Side-chain substitutions in a minibinder for an ABC transporter ATP-binding protein

The starting design was a 71-residue minibinder with no well-defined position on its target, an ABC transporter ATP-binding protein from Bacteroidales (possibly a single domain). Nothing here was measured: all structures and outcomes were computed.

Target sequence: VTELIGLGRSPYTGFWGTLSKEDKAVVNDSISLVGISHLAHRMVHTLSDGERQKVMIAKALAQETPVIYLDEPTAFLDFPSKVEMMQLLHRLSRQTDKTIFLSTHDLELALQIADKIWLMDKVNGVTIGTPEDLSLNGSLSNFFARKGITFDLETGLFRVTNEYTGEIRLVGHGQKYAMVRKALQRNGILANRNVESESYIETGDLKGDGSLVLHSPGKKTIMVKNIETLLELMTDAVGAEL

Starting design: GKKGSGGYLRAVFIGDSSALERLLREYFSSLIEELDDDDDDDDFEARIKRRLEEAMEALIEEAEERARRNR

Modelled complex:
């Protein structure tokens, strides 16, 4: 690991590529900044993808350039590792006063951490702004105008667009209401407090065992323990969608 | 209707990018005009990334040159 990071000193090494005391100090500082001192004596082939990517960042830091370019640095990481990587890059930029420029397809994460975003395409050219300015001026919505993907201004997140074939009134508040609504809407059922339907679902968000209640005219109420069971019931009841 | 949004790149900056923004904006405006032919291919992103790498190499080389002169 230390040897690979030392290759970042190649612009400064002599004819034989030997690391001076100053070169070794920069390499050690880069290892410390990235937080991989425990990996310094490990062989690179024994590292996870996330660990390997951190070694490559340390190598780039050892070059001592004002700008660091990274090509898709999170592409093969699981989500917790992607978050850790982007937080690391943010911290490093602040600690070293360097600009980190990167390409990424993880735009939702970039919107939370980046200082500036560049959107580049053949039609619109280059659009630059803070995440917040691009959200407010409609650039993100316009840039990602694909069927099935919309930008939600209230949350600042991209959402899958639902097509509704049914509807039901949903009664409740808070997180339980929101989760039930999300599940029903994913299944093509528009659900909110304003739907005019004779049947309705009560989330029971105050007291109780977390049960959900389906009210239907002229029938006994049906109580279900969780959202999975509710969806099974709703899917069977709307079997005409088959 | 509208043509698809094929051939796009998302780039992210962490830290101060003011000087780099001006340089890269001019560079990409020129690049996009060069690619405005009948080219609907999937390599727009790859071409942009290659040009970014070239620009970064030039910037690094200039910074190294300045460091040598100040010593």
């Amino acid at each position: 690991v230390t040897e690979l990071i030392g290759l970042g000193r190649s612009p400064y090494t002599g004819f034989w590529g030997t690391l001076s005391k100053e070169d070794k100090a920069v390499v050690n500082d880069s290892i410390s900044l990235v937080g991989i001192s425990h990996l310094a004596h490990r062989m690179v082939h024994t590292l996870s993808d996330g660990e390997r990517q951190k070694v490559m960042i340390a190598k780039a830091l050892a070059q001592e350039t004002p700008v660091i370019y990274l090509d898709e640095p999170t592409a093969f990481l699981d989500f917790p590792s992607k978050v850790e990587m982007m937080q690391l890059l943010h911290r490093l930029s602040r600690q070293t006063d360097k600009t980190i420029f990167l390409s990424t397809h993880d735009l939702e994460l970039a919107l939370q951490i980046a200082d500036k975003i560049w959107l580049m395409d053949k039609v619109n050219g280059v659009t630059i702004g803070t995440p917040e300015d691009l959200s407010l001026n409609g650039s993100l919505s316009n840039f990602f105008a694909r069927k099935g993907i919309t930008f939600d201004l209230e949350t600042g997140l991209f959402r899958v667009t639902n097509e509704y074939t049914g509807e039901i009134r949903l009664v409740g508040h808070g997180q339980k209401y929101a989760m039930v609504r999300k599940a029903l809407q994913r299944n093509g059922i528009l659900a909110n407090r304003n739907v005019e339907s004779e049947s309705y679902i009560e989330t029971g968000d105050l007291k109780g065992d977390g049960s959900l209640v389906l009210h239907s005219p002229g029938k006994k109420t049906i109580m279900v323990k969780n959202i999975e069971t509710l969806l099974e019931l709703m899917t069977d009841a709307v079997g005409a969608e088959l | 209707g509208k043509k698809g949004s094929g051939g796009y790149l998302r780039a992210v900056f962490i830290g101060d990018s003011s000087a780099l923004e001006r340089l890269l904006r001019e560079y990409f405006s020129s690049l996009i005009e060069e690619l405005d032919d009948d080219d609907d291919d999937d390599d727009f992103e790859a071409r942009i990334k290659r040009r970014l790498e070239e620009a970064m190499e030039a910037l690094i080389e200039e910074a190294e040159e300045r460091a040598r002169r100040n010593r």

Each variant was built on and compared with the reference, the best design up to that point. All substitutions were in the binder.

1. Leu9Arg/Val12Ile/Asp16Asn lost to the reference in predicted binding. Positions 9 and 12 lay in the binder's strand and 16 in the following loop. Neither design settled on the target, so contacts could not explain the loss.

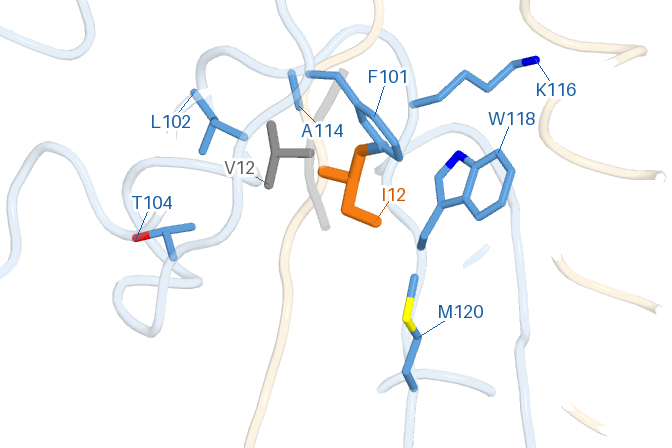
Val12Ile near target Phe101, Leu102 and Trp118, with the old side chain gray, the new one orange and target residues blue. Only one of the repeated predictions is pictured each time, with dashes for its possible hydrogen bonds; the discussion ignores those that don't recur across predictions.

2. Asp16Ser/Phe28Trp/Asp40Tyr seemed, in the model, to bind less strongly than the reference. It removed acidic loop residues and enlarged a ring in the first helix, but the binder's placement remained uncertain.

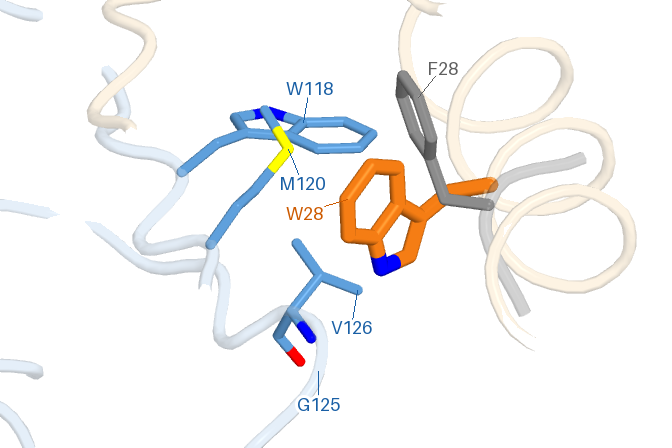
Phe28Trp near target Trp118, Met120 and Val126.

3. The predicted affinity of Ile14Val came out about even with the reference. Shortening this strand residue while keeping its branch next to the backbone left the binder without a definite position, and the starting design was retained.

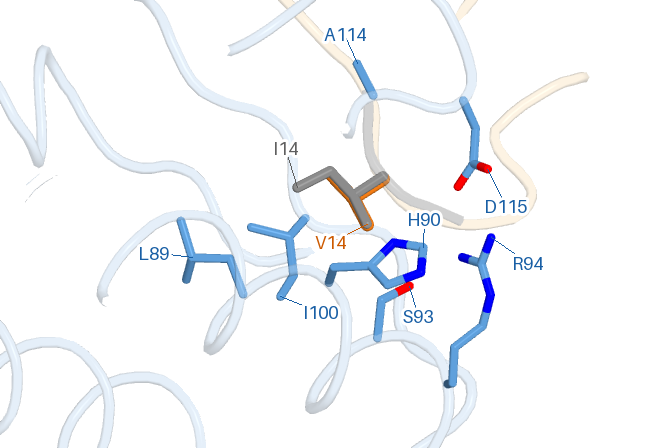
Ile14Val near target Leu89, His90 and Ile100.

4. For Ile14Leu, the prediction was a gain of affinity, and it became the reference. The binder now had a defined position: Leu14 nestled against target Leu89, His90, Ile100 and Ile113, and formed a backbone hydrogen bond with Ile100. Leucine branches farther from the backbone than isoleucine or valine, which probably suited this largely hydrophobic pocket.

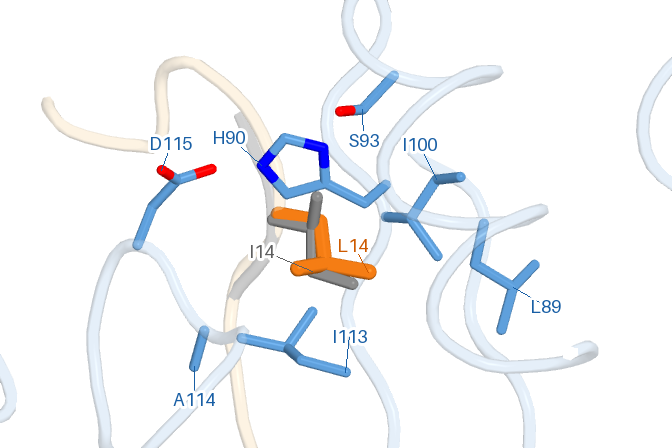
Ile14Leu among target Leu89, His90, Ile100 and Ile113.

5. Arg10Met/Asp16Asn was a keeper, predicted to bind better. Arg10 had hydrogen-bonded to target His105; Met10 instead reached target Leu107, Ile117 and Leu119, preserving the backbone bond to Thr104. Binder Glu45 picked up a bond to His105, while position 16 lost its bond to target Thr99. Burying methionine among aliphatic residues plausibly helped, though neither substitution was tested alone.

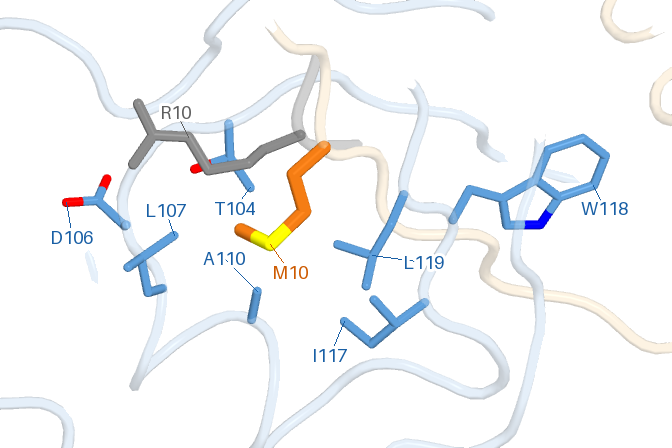
Arg10Met near target Thr104, Leu107, Ile117 and Leu119.

6. With Met10Leu/Phe28Met/Ile32Val, the predicted advantage went to the reference. The binder shifted, and Leu10 left methionine's hydrophobic site for target Ser103, Trp118 and Met120. Position 28 lost target Phe101, position 32 lost Met120, and binder Tyr8 left target Phe143, Phe144 and Lys147. The rearrangement obscured which substitution was responsible.

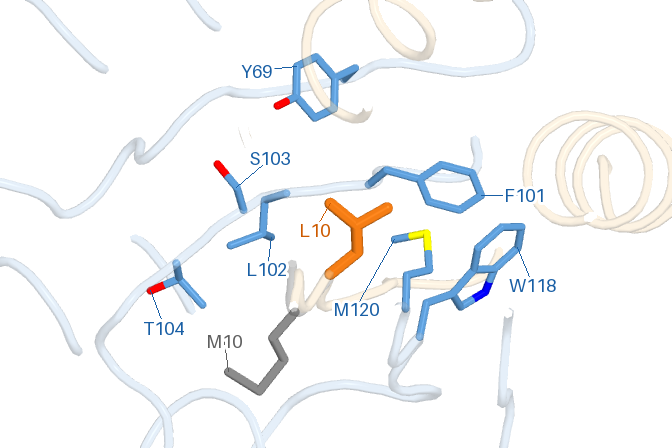
Met10Leu near target Ser103, Thr104, Trp118 and Met120.

7. Glu21Asp/Asp39Asn/Leu52Tyr was predicted to bind far less strongly, and its placement became unreliable. Glu21 had formed a salt bridge with target Lys116, Asp39 had bonded to Lys122, and Leu52, in the second helix, had rested against Tyr69 and Phe101. Aspartate may have been too short, or tyrosine too bulky.

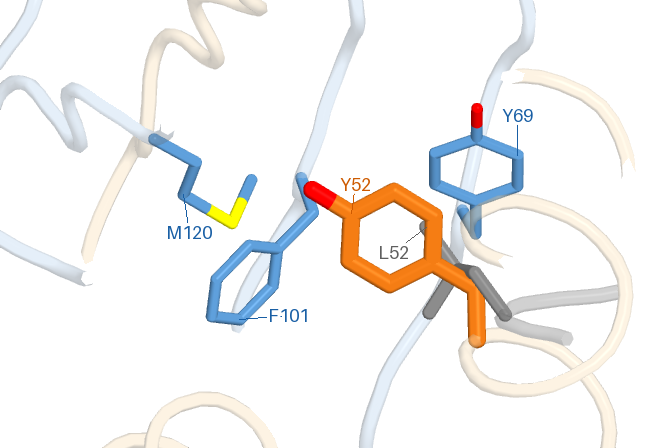
Leu52Tyr near target Tyr69, Phe101 and Met120.

8. The computed affinity of Phe13Leu/Phe28Tyr fell behind the reference. Leu13 still touched target Thr99, Phe101, Lys116 and Trp118, and Tyr28 still met Phe101, Trp118 and Met120. With the same partners retained, the contacts offered no clear explanation.

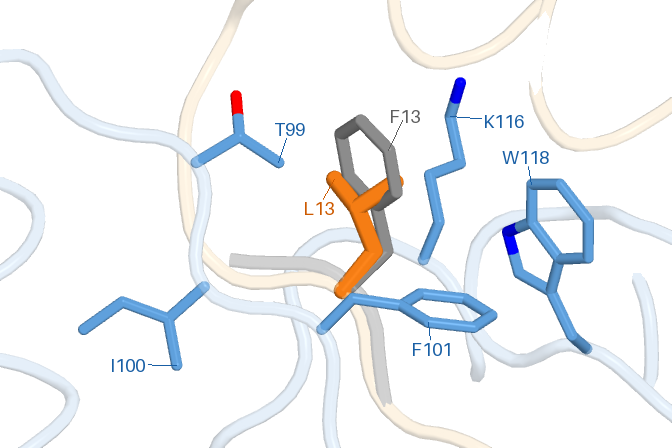
Phe13Leu near target Thr99, Phe101, Lys116 and Trp118.

9. Ala11Val/Phe28Trp brought a predicted loss of affinity. Valine reached nothing beyond alanine's partners, target Phe101 and Trp118. Trp28 traded target Phe101 for Val126, and binder Ile32 lost target Met120 and Gly125, suggesting that the larger ring disturbed the helix's fit.

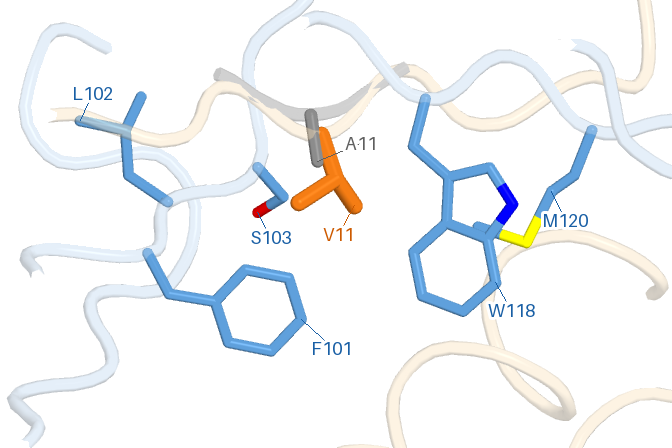
Ala11Val near target Phe101, Trp118 and Met120.

10. Ala11Met/Glu21Gln/Asp37Ala was predicted to bind better and was carried forward. Met11 extended beyond target Phe101 to Tyr69, Leu102, Ser103, Trp118 and Met120, apparently filling space that alanine had left empty. Gln21 replaced the salt bridge to target Lys116 with a hydrogen bond, and position 37 gave up a marginal contact with Lys122. Their separate contributions were unresolved.

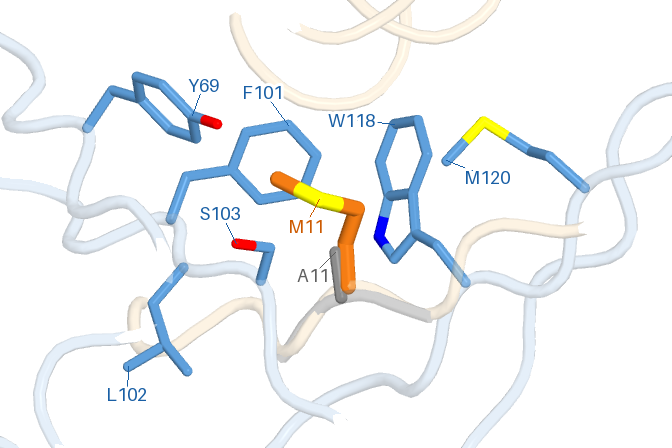
Ala11Met among target Tyr69, Phe101, Trp118 and Met120.

11. Lys2Val/Asp41Pro/Phe44Leu gave the reference a large predicted advantage. Pro41 abolished a salt bridge to target Lys122. Phe44 had covered target Met120, Asp121 and Lys122, whereas Leu44 only grazed Lys122. Both losses probably loosened the loop and the start of the second helix, while Val2 merely brushed target Arg146.

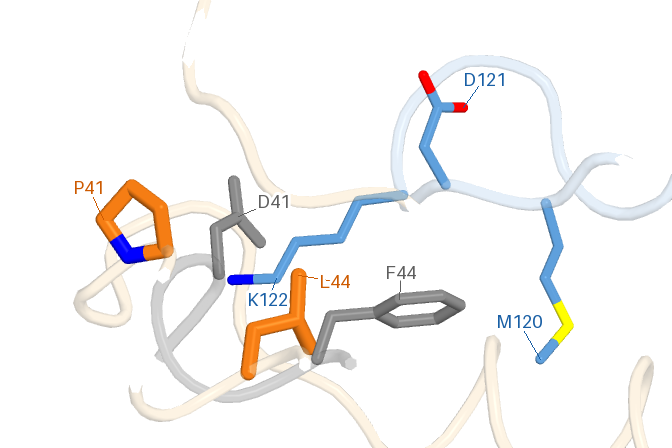
Phe44Leu and Asp41Pro near target Met120, Asp121 and Lys122.

12. Met11Leu appeared in the model to bind less strongly than the reference. Leucine held target Phe101, Ser103 and Met120 but no longer lay against Tyr69, Leu102 or Trp118, although the backbone bond to Trp118 survived. This lone substitution suggested that methionine's length and flexibility mattered beyond hydrophobicity alone.

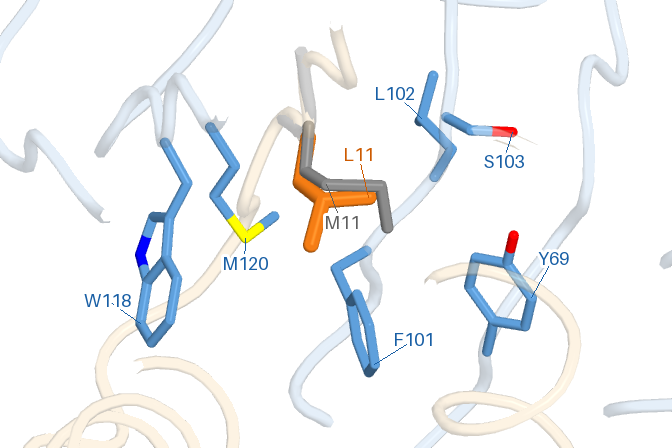
Met11Leu near target Tyr69, Phe101, Leu102 and Trp118.

13. The predicted affinity of Met11His/Leu14Arg/Phe44Ser came out far behind, and the binder lost its defined position. Polar or charged side chains had replaced hydrophobic ones facing target Phe101, Leu89 and Met120, respectively. Burying such groups is costly, so any of these substitutions could have contributed.

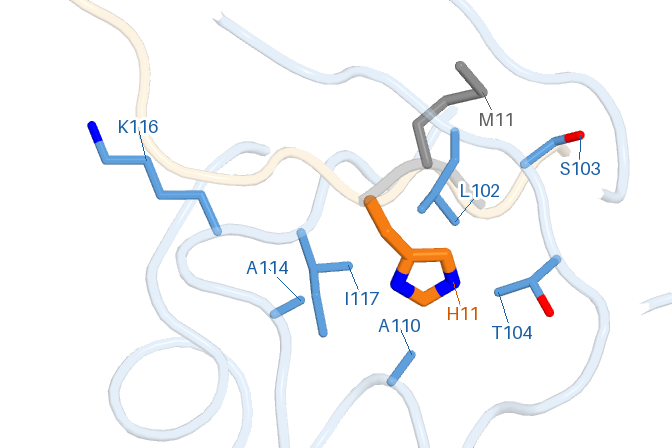
Met11His near target Leu102, Ser103 and Thr104.

14. For Leu9Phe/Phe13Tyr/Gln21Val, the computed outcome was a loss of affinity. Phe9 added target Ser103, but Tyr13 lost Trp118, and Val21 lost Ile128 and the hydrogen bond to Lys116. Binder Met11 also withdrew from target Tyr69, Ser103 and Met120, perhaps crowded by the new ring at position 9.

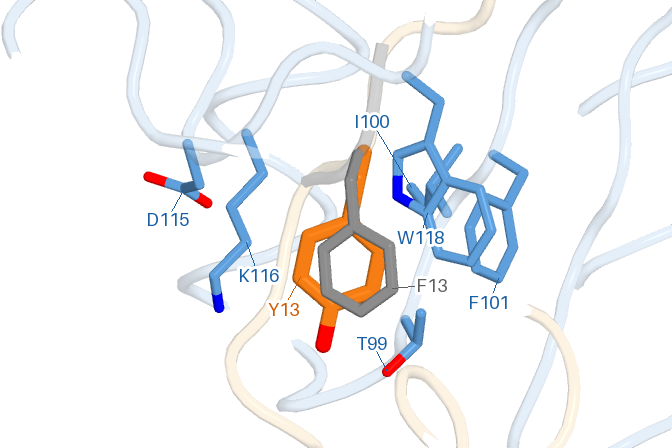
Phe13Tyr near target Phe101, Lys116 and Trp118.

15. Glu64Lys brought essentially no gain and no loss in predicted binding, and was set aside. Glu64, in the second helix, had touched target Pro11; lysine added target Ser10 and Tyr12, hydrogen-bonding to the Ser10 backbone. These contacts were probably too peripheral to matter.

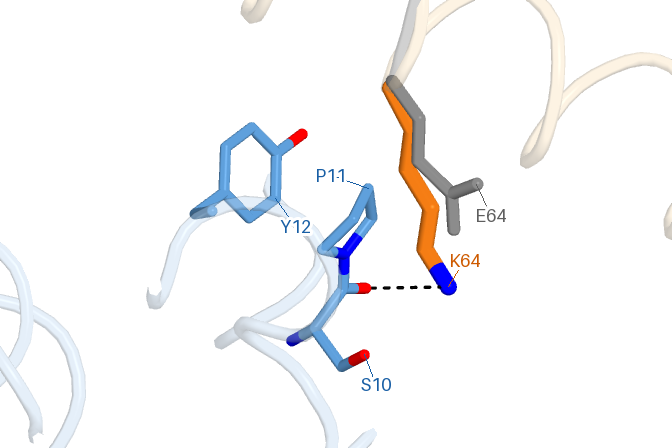
Glu64Lys beside target Ser10, Pro11 and Tyr12.

16. Gly1Asn/Arg25His roughly tied with the reference in predicted binding and was not kept. Position 1 made no lasting contact either way. His25 preserved arginine's contacts with target Trp118 and Ile128 and added Val126, suggesting that covering this surface did not require a full positive charge.

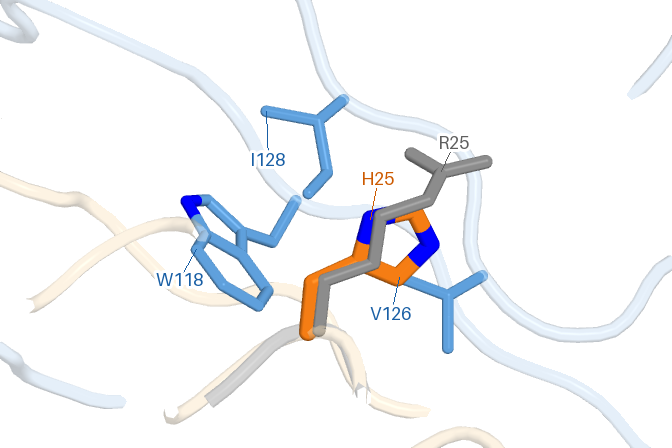
Arg25His near target Trp118, Val126 and Ile128.

17. Phe13Gln/Ser17Asp/Asp36Asn was predicted to bind more strongly and became the reference. Gln13 lost target Thr99 but stayed against Phe101 and Lys116, and hydrogen-bonded to Trp118, which phenylalanine's ring could not do. Asn36 turned a glancing contact with target Lys122 into a bond to its backbone, while Asp17, like serine, only skimmed Thr99. Binder Leu14 and Gly15 gained backbone bonds to target Ser93. The added hydrogen bonds may jointly explain the gain.

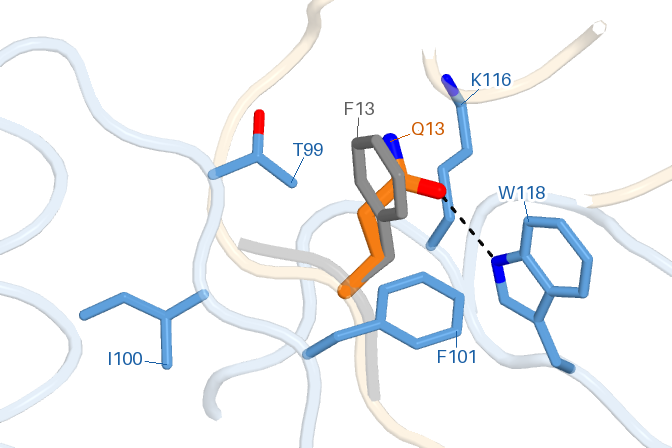
Phe13Gln near target Thr99, Phe101, Lys116 and Trp118.

This last variant was the best overall, with a confidently modelled interface and far better predicted binding than the start. It combined the substitutions of variants 4, 5, 10 and 17.

Final design: GKKGSGGYLMMVQLGNDSALQRLLREYFSSLIEELNADDDDDDFEARIKRRLEEAMEALIEEAEERARRNR

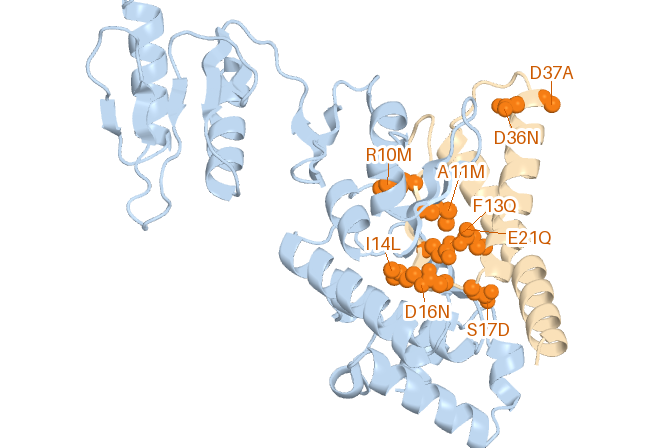
The final complex, with the target pale blue, the binder pale orange and side chains that differ from the start as orange spheres.

The predictions favored a binder whose strand, positions 9 to 14, formed backbone hydrogen bonds with target Ile100, Leu102 and Thr104 on one side and Asp115, Lys116, Trp118 and Met120 on the other. The clearest side-chain preferences, each supported by a lone substitution, were leucine at 14, in the pocket by target Leu89 and Ile100, and methionine at 11, reaching across Phe101 toward Tyr69. Methionine at 10, against target Leu107 and Leu119, and hydrogen-bonding amides at 13, 21 and 36 were favored only in combination with other changes.

Around the strand, the preferred designs kept Phe28 and Ile32 against target Met120, Phe44 and Asp41 in the region facing Lys122, and Leu52 beside Tyr69. The predictions argued against isoleucine or valine at 14 and leucine at 11. More tentatively, they argued against polar groups at the hydrophobic anchors, replacing Phe28, or shortening the side chains at 21 and 44. The changes tried at 1, 25 and 64 made little predicted difference.